User: What chemical problem does a binder face on the KTSC domain-containing protein from Rhodococcus? I am starting from a 93-residue minibinder.

Target: MHLTPIRSRNVRAVGYHPGSRTLAVAFHSGGTYEYYDVAQVLFDELTNSVPRPWTRVGAAVKRHGCAPIRASLR

Starting binder: GEDEDFELANKFIKELQKEAEKHGISIQGDINEDEDIEIELRAFVPYKDENGEYKTKELNLGPVIKLSEIKDPKKAEALRAAVIRRAMALKLQ

Predicted complex (target, then binder):
Amino acid sequence: MHLTPIRSRNVRAVGYHPGSRTLAVAFHSGGTYEYYDVAQVLFDELTNSVPRPWTRVGAAVKRHGCAPIRASLR
Amino acid sequence: GEDEDFELANKFIKELQKEAEKHGISIQGDINEDEDIEIELRAFVPYKDENGEYKTKELNLGPVIKLSEIKDPKKAEALRAAVIRRAMALKLQ
């Protein structure tokens, strides 16, 4: 999954896999997490260059189940 | 300034993550971008289900952390230690 940088002081980059409907979020603080069953429109809102992407849609993303991407568990 | 506050919050989270990983705990820190800087913490641990497959469960760490709680380095250190102890206790349940 390719991660696209976004302009957010909290989130460094995001990625989306349409087949599995999985959104990846990498935080500036560290760690990358995948969110499940996320509509592509939320990814589009994160990457459309409109200011404050995480402020606008982060709450909607956070309602989804998530887990760290496995590398952080080693 | 506000940039310094975000740097302080990110540093707090990074140090917490580093210590938690020693105990097999992944901590997500989410910093609110609103005027009131707050840190939301979520903790995750791996477990092995009955079929031998690795899964991840979330630990319920509780409330958000306010920036005022971490501006004093000694209070920040104590708070990080308290979060780690709580996460370890939840992991053992």
């Amino acid at each position: 999954m390719h991660l696209t940088p976004i302009r957010s002081r909290n989130v460094r980059a995001v990625g989306y896999h349409p087949g599995s409907r999985t959104l990846a979020v990498a935080f500036h603080s560290g760690g990358t997490y995948e969110y499940y069953d996320v509509a592509q429109v939320l990814f589009d809102e994160l990457t459309n260059s409109v200011p404050r992407p995480w402020t606008r849609v982060g709450a909607a993303v956070k309602r989804h189940g998530c887990a760290p991407i496995r590398a952080s568990l080693r | 300034g506000e940039d310094e506050d975000f740097e302080l919050a990110n540093k707090f989270i990074k140090e917490l993550q580093k210590e938690a990983e020693k105990h097999g705990i992944s901590i997500q820190g989410d910093i609110n971008e609103d005027e009131d800087i707050e840190i939301e913490l979520r903790a995750f641990v791996p477990y092995k289900d009955e079929n031998g497959e690795y899964k991840t469960k979330e630990l319920n760490l509780g409330p958000v952390i306010k920036l005022s709680e971490i501006k004093d380095p000694k209070k920040a250190e104590a708070l990080r230690a308290a979060v780690i102890r709580r996460a370890m206790a939840l992991k053992l349940q």

Advisor: It must fit strands and loops that mix aromatic rings, positive charges and exposed backbone, replacing the hydrogen bonds these polar groups make with water. Nothing here has been made or tested, so all structures and binding effects are predictions. Substitutions are always in the binder, and each variant is compared with the best design so far.

User: What does Lys14Leu+Ile27Thr+Gly29Asp+Arg42Leu do?

Advisor: Lys14 and Gly29 contact target Ser29, Ile27's backbone bonds to target Tyr33, and Arg42 grazes the site. The predicted effect is strongly negative. No reliable pose emerges, perhaps because aspartate crowds the glycine's place.

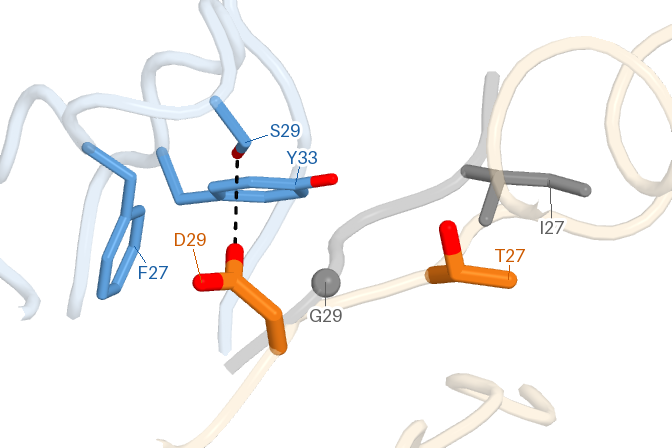
Gly29Asp and Ile27Thr near target Phe27, Ser29 and Tyr33, with old side chains gray, new ones orange and target residues blue. Here and below, any dashes link polar atoms that lie close in one sampled model; only those that persist from model to model count as bonds in the text.

User: And Phe6Gln+Ile13Lys+Ser26Trp+Arg42Val?

Advisor: Phe6, Ile13 and Ser26 rest on target Arg9, Ser29 and Pro68 respectively, while Arg42 is peripheral. This is predicted to bind much worse. Its placement is uncertain, leaving the cause open.

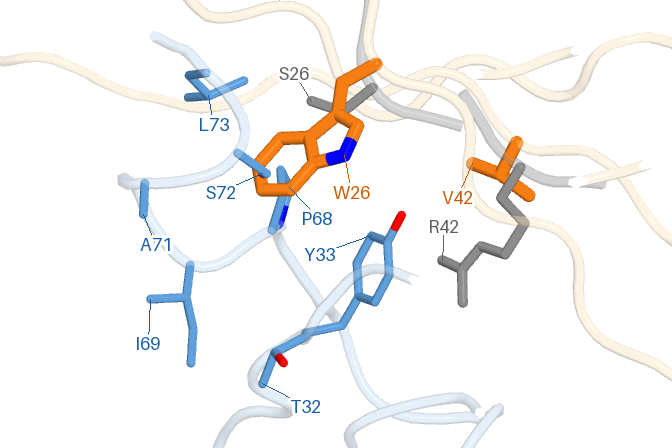
Ser26Trp and Arg42Val, overlaid on the earlier pose, near target Tyr33 and Pro68.

User: What about Phe44Tyr alone?

Advisor: Phe44 lies against target Tyr33, Cys66, Ala67 and Pro68. The substitution is expected to hurt. Tyrosine keeps all but Ala67, while hydrogen bonds to target Ser29 and Asn10 disappear elsewhere. Its hydroxyl may suit this largely nonpolar patch poorly.

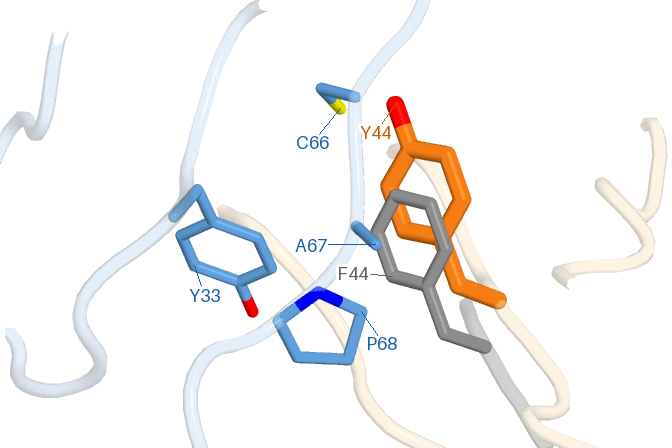
Phe44Tyr beside target Tyr33, Cys66, Ala67 and Pro68.

User: How does Asn10Gln+Glu33Asp+Arg42Trp fare?

Advisor: Binder Asn10 hydrogen-bonds to target Ser29's backbone and Glu33 to target Thr55; Arg42 makes little contact. It is a predicted loss, with no dependable pose. Altered side-chain lengths may misplace those bonds.

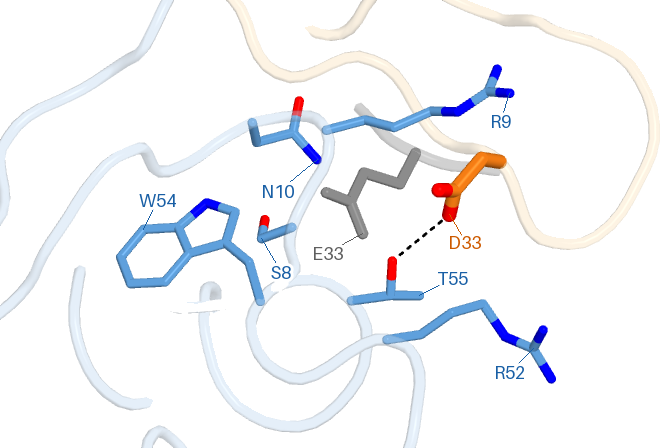
Glu33Asp near target Arg9, Asn10 and Thr55.

User: What happens with Phe6Val+Gln17Arg+Ser26Glu+Tyr54Asn?

Advisor: Phe6 touches target Arg9, Gln17 bonds to target Gly30's backbone, Ser26 meets target Pro68, and Tyr54 has no lasting contact. The variant is predicted to bind better and becomes the best design so far. Val6 still touches Arg9, and both Arg17 and Glu26 hydrogen-bond to target Tyr33. Their reach may help, though no substitution is isolated.

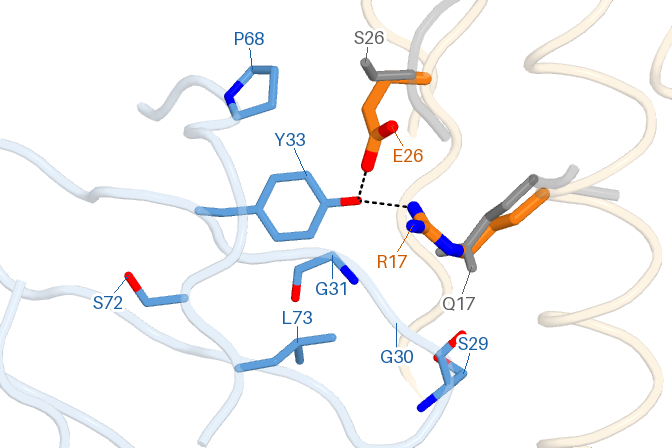
Gln17Arg and Ser26Glu around target Gly30, Tyr33 and Pro68.

User: From there, what about Arg17Asn+Gln28Lys+Phe44Leu?

Advisor: All three original residues contact target Tyr33, and Gln28 also reaches target Phe27 and Tyr35. A large loss is predicted. The model cannot settle on a pose, possibly because so much changes around one ring.

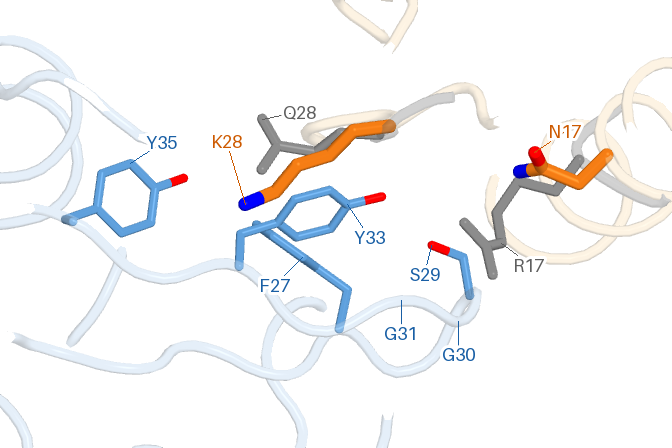
Gln28Lys and Arg17Asn, overlaid on the earlier pose, near target Phe27, Tyr33 and Tyr35.

User: And Arg17Ala+Asp30Phe+Phe44Met+Thr56Asp?

Advisor: Arg17 and Phe44 contact target Tyr33, and Thr56 target Pro68. Asp30 bonds to target Asn10 and Trp54 and pairs with Lys62. The combination is predicted to be damaging. Phe30 packs there but cannot make those polar bonds, and the other three lose steady contact, so several losses probably add up.

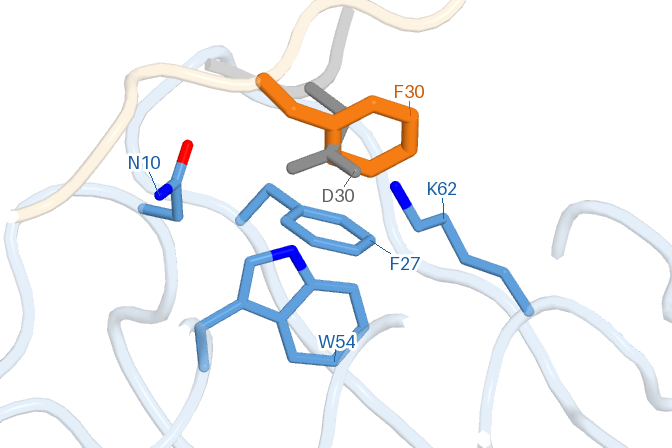
Asp30Phe among target Asn10, Phe27, Trp54 and Lys62.

User: What comes of Arg17Met+Ile31Glu+Asp34Glu?

Advisor: Arg17 contacts target Gly30 and Tyr33, Ile31 holds target Asn10 through backbone and packing, and Asp34 brushes target Thr55. This is expected to hurt badly. No convincing complex forms; removing Arg17's hydrogen bond or charging position 31 could contribute.

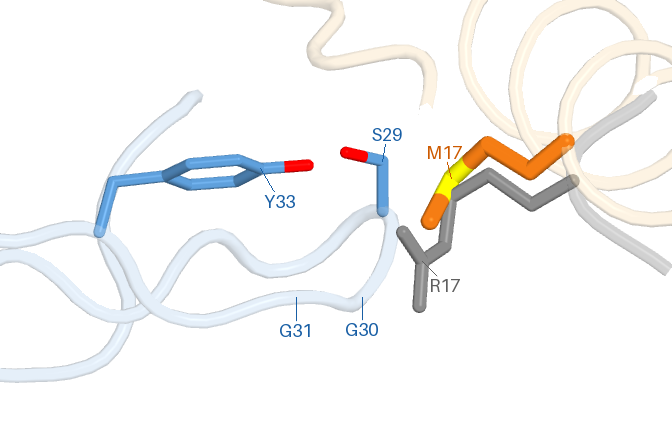
Arg17Met near target Gly30 and Tyr33.

User: What about Gly29Leu by itself?

Advisor: Gly29, in the binder's first strand, lightly touches target Asn10, Phe27 and Ser29. Binding is predicted to be far worse, with no trustworthy pose. Together with the aspartate variant, this suggests little room for a side chain.

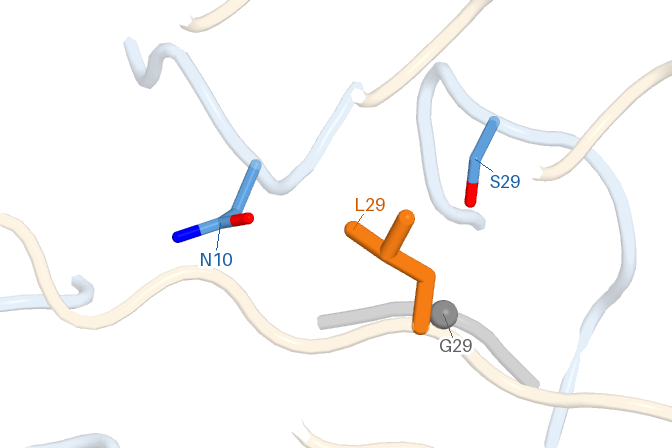
Gly29Leu beside target Asn10 and Ser29.

User: And Met88Ile?

Advisor: Met88, in the third helix, has no stable target contact. The predicted effect is positive, and the substitution is carried forward. Isoleucine makes no stable contact either, so the interface does not explain the gain.

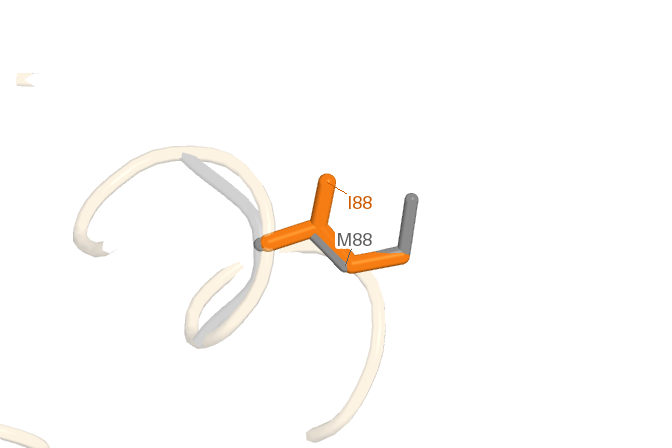
Met88Ile, with no target residue near enough to draw.

User: How about Glu2Tyr+Asp3Glu+Asp30Glu+Phe44Tyr?

Advisor: Glu2 grazes target Arg9 and Asp3 pairs with it. Asp30 bonds to target Asn10, Trp54 and Lys62, and Phe44 covers target Tyr33, Cys66 and Pro68. The prediction is a heavy loss. Tyr2 bonds to Arg9, but Glu3 lets go. Glu30 keeps its Trp54 and Lys62 bonds, while Tyr44 retains only Cys66. The lost packing and Arg9 salt bridge may be responsible.

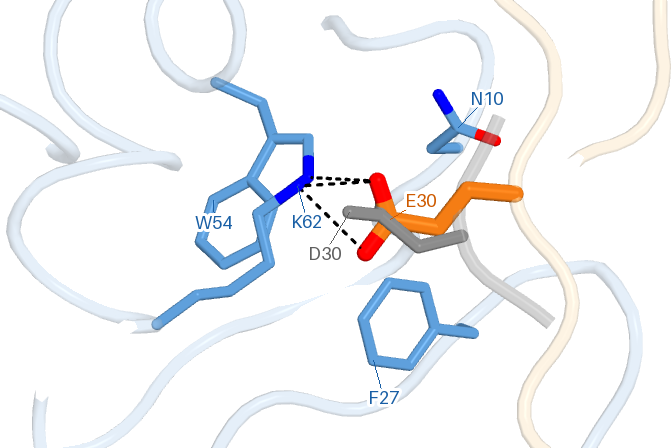
Asp30Glu among target Asn10, Phe27, Trp54 and Lys62.

User: And Phe44Tyr+Glu53Val+Thr56Met?

Advisor: Phe44 and Thr56 both touch target Pro68, while Glu53 has no regular partner. This is predicted to be very damaging. Met56 keeps Pro68 and Val53 adds no contact, but Tyr44 again holds only Cyś66, making it a plausible cause.

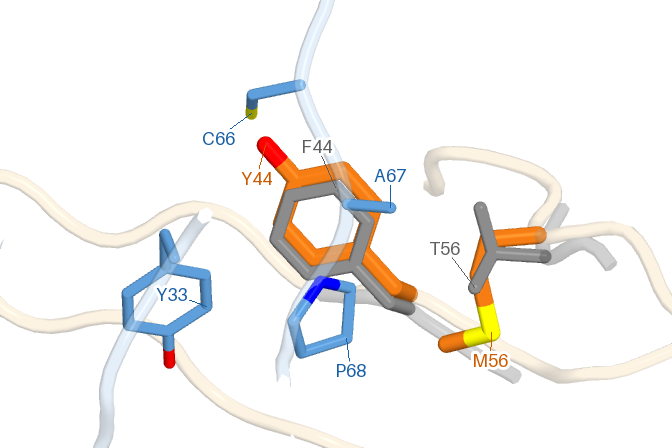
Phe44Tyr and Thr56Met near target Tyr33, Cys66 and Pro68.

User: What does Asn10Arg+Arg17Glu+Glu26Asp+Glu33Leu do?

Advisor: Binder Asn10 bonds to target Arg9's backbone, Arg17 and Glu26 to target Tyr33, and Glu33 to target Ser8, Asn10 and Thr55. The predicted effect is sharply negative. The pose is unresolved, perhaps because several hydrogen bonds are disturbed together.

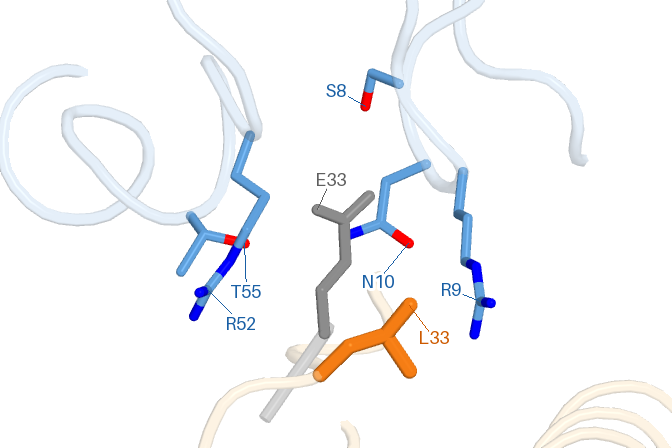
Glu33Leu near target Ser8, Asn10 and Thr55.

User: What about Glu2Arg+Ile31Glu+Glu33Ala?

Advisor: Glu2 skims target Arg9, Ile31 holds target Asn10, and Glu33 makes the bonds just described. It is expected to bind far worse. Glu31 hydrogen-bonds to Asn10, but Arg2 and Ala33 have no steady partners. Losing Glu33's network is a likely contributor.

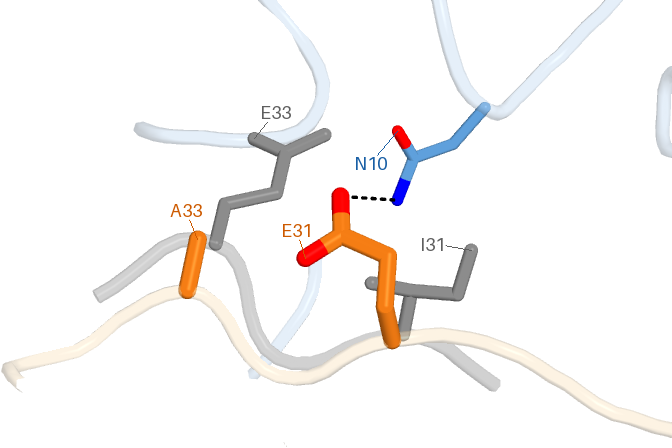
Glu33Ala and Ile31Glu near target Asn10, with the old binder overlaid on the new pose.

User: And Phe44Tyr alone on the present design?

Advisor: Phe44 rests on target Tyr33, Cys66 and Pro68. The outcome is a predicted loss. Tyrosine keeps all three, so contacts do not explain it; partly burying the hydroxyl might.

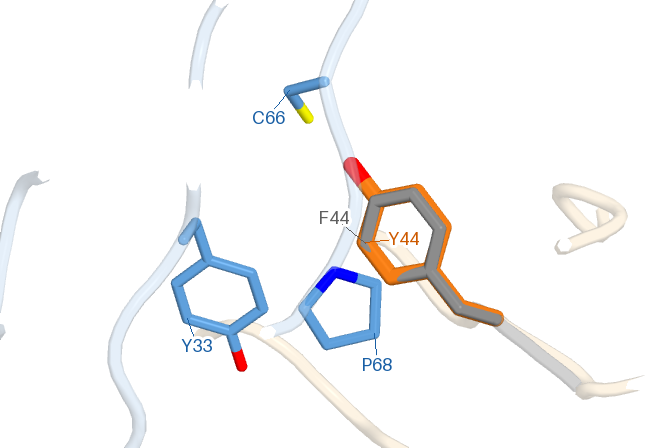
Phe44Tyr against target Tyr33, Cys66 and Pro68.

User: How does Asp30Glu+Arg42Glu+Phe44Ile fare?

Advisor: Asp30 bonds to target Asn10, Trp54 and Lys62, Arg42 grazes that lysine, and Phe44 covers the Tyr33 patch. This is predicted to be advantageous and becomes the best design so far. The pose shifts: Glu30 keeps Trp54 and Lys62, Ile44 touches only Tyr33, and Gln28 gains hydrogen bonds to target Ser29 and Gly30. Glu42 hardly touches Lys62 but may complement its charge. The credit cannot be divided.

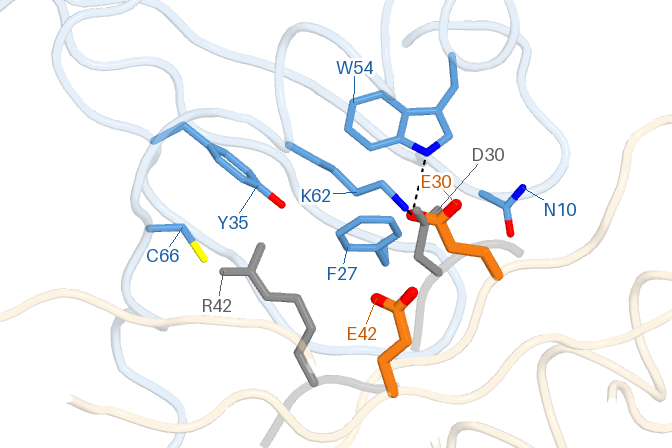
Asp30Glu and Arg42Glu around target Trp54 and Lys62.

User: What about Glu2Gln+Arg17Phe+Gln28His+Ile44Tyr?

Advisor: Glu2 pairs with target Arg9, Arg17 bonds to target Gly30, Gln28 bonds to target Ser29, Gly30 and Tyr33, and Ile44 packs on that tyrosine. Predicted binding is much worse. Gln2 hydrogen-bonds to Arg9, and His28 and Tyr44 still pack, but the bonds from positions 17 and 28 vanish, which probably matters.

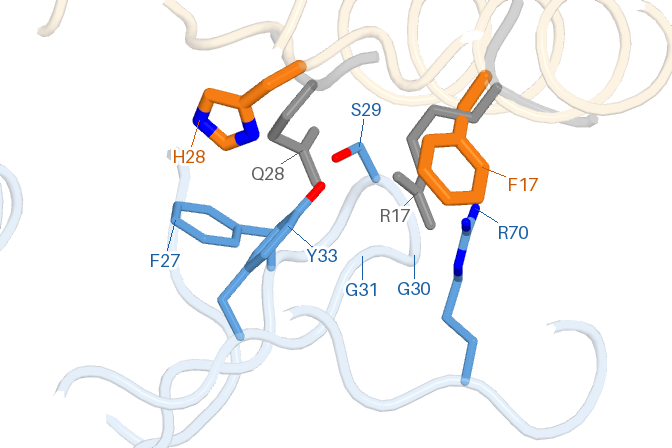
Gln28His and Arg17Phe near target Ser29, Gly30 and Tyr33.

User: And Asn32Val?

Advisor: Asn32, in a loop, bonds through its backbone to target Arg9. The substitution is expected to hurt. Valine scarcely reaches Arg9, and bonds to target Ser29 and Gly30 disappear. Its branching may disfavor the loop's shape.

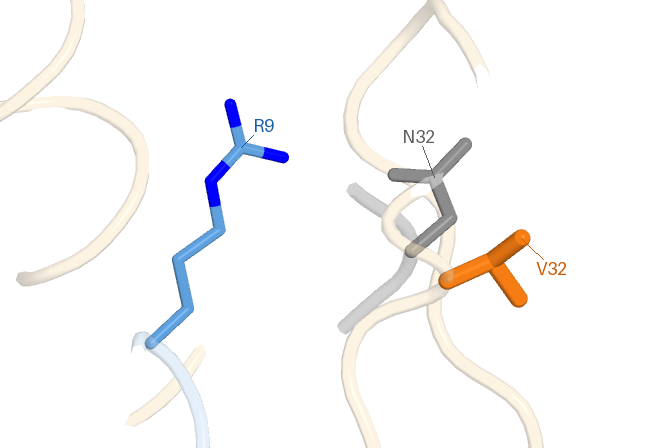
Asn32Val beside target Arg9.

User: What does Lys55Trp do?

Advisor: Lys55, in the third strand, has no consistent target contact. The predicted effect is negative. Tryptophan brushes target Arg63 and Gly65, while Gln28 trades its three hydrogen-bond partners for target Tyr35, suggesting that the bulk nudges the binder.

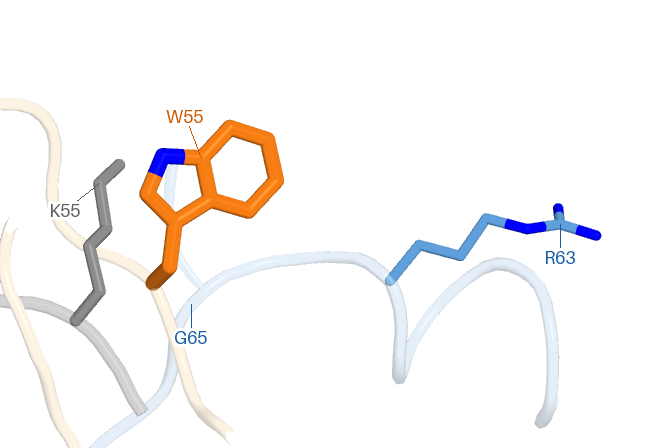
Lys55Trp near target Arg63 and Gly65, with the old binder overlaid on the new pose.

User: Which design is best overall, and what does this target want?

Advisor: It carries Phe6Val+Gln17Arg+Ser26Glu+Asp30Glu+Arg42Glu+Phe44Ile+Tyr54Asn+Met88Ile and is predicted to bind far better than the start, with a confidently modelled interface.

Final binder: GEDEDVELANKFIKELRKEAEKHGIEIQGEINEDEDIEIELEAIVPYKDENGENKTKELNLGPVIKLSEIKDPKKAEALRAAVIRRAIALKLQ

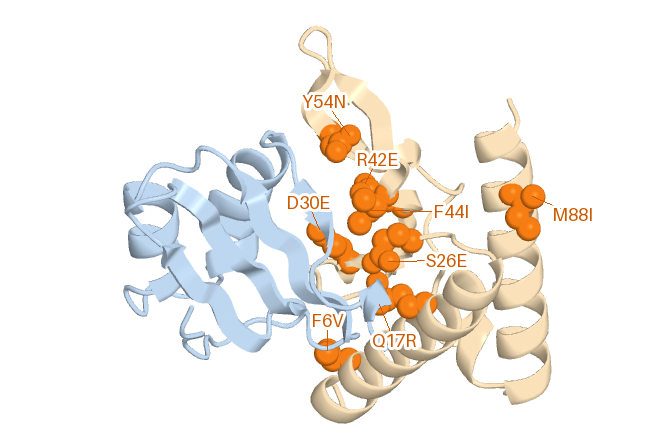
The final complex, with the target pale blue, the binder pale orange and changed side chains as orange spheres.

The predictions favor a polar network along the binder's first strand and the following loop: Glu26 and Gln28 around target Tyr33, an acid at 30 for target Trp54 and Lys62, Ile31 beside target Asn10, Asn32 near target Arg9, and Glu33 for target Thr55. From the first helix, Arg17 supplies a long hydrogen-bond donor near target Gly30. Position 29 appears to need glycine, and position 44 a nonpolar side chain such as isoleucine or phenylalanine.

Single substitutions argue against leucine at 29, valine at 32, tyrosine at 44 and tryptophan at 55. The predictions also disfavor stripping hydrogen-bonding groups from 17, 30 or 33, though that evidence comes only from combined substitutions.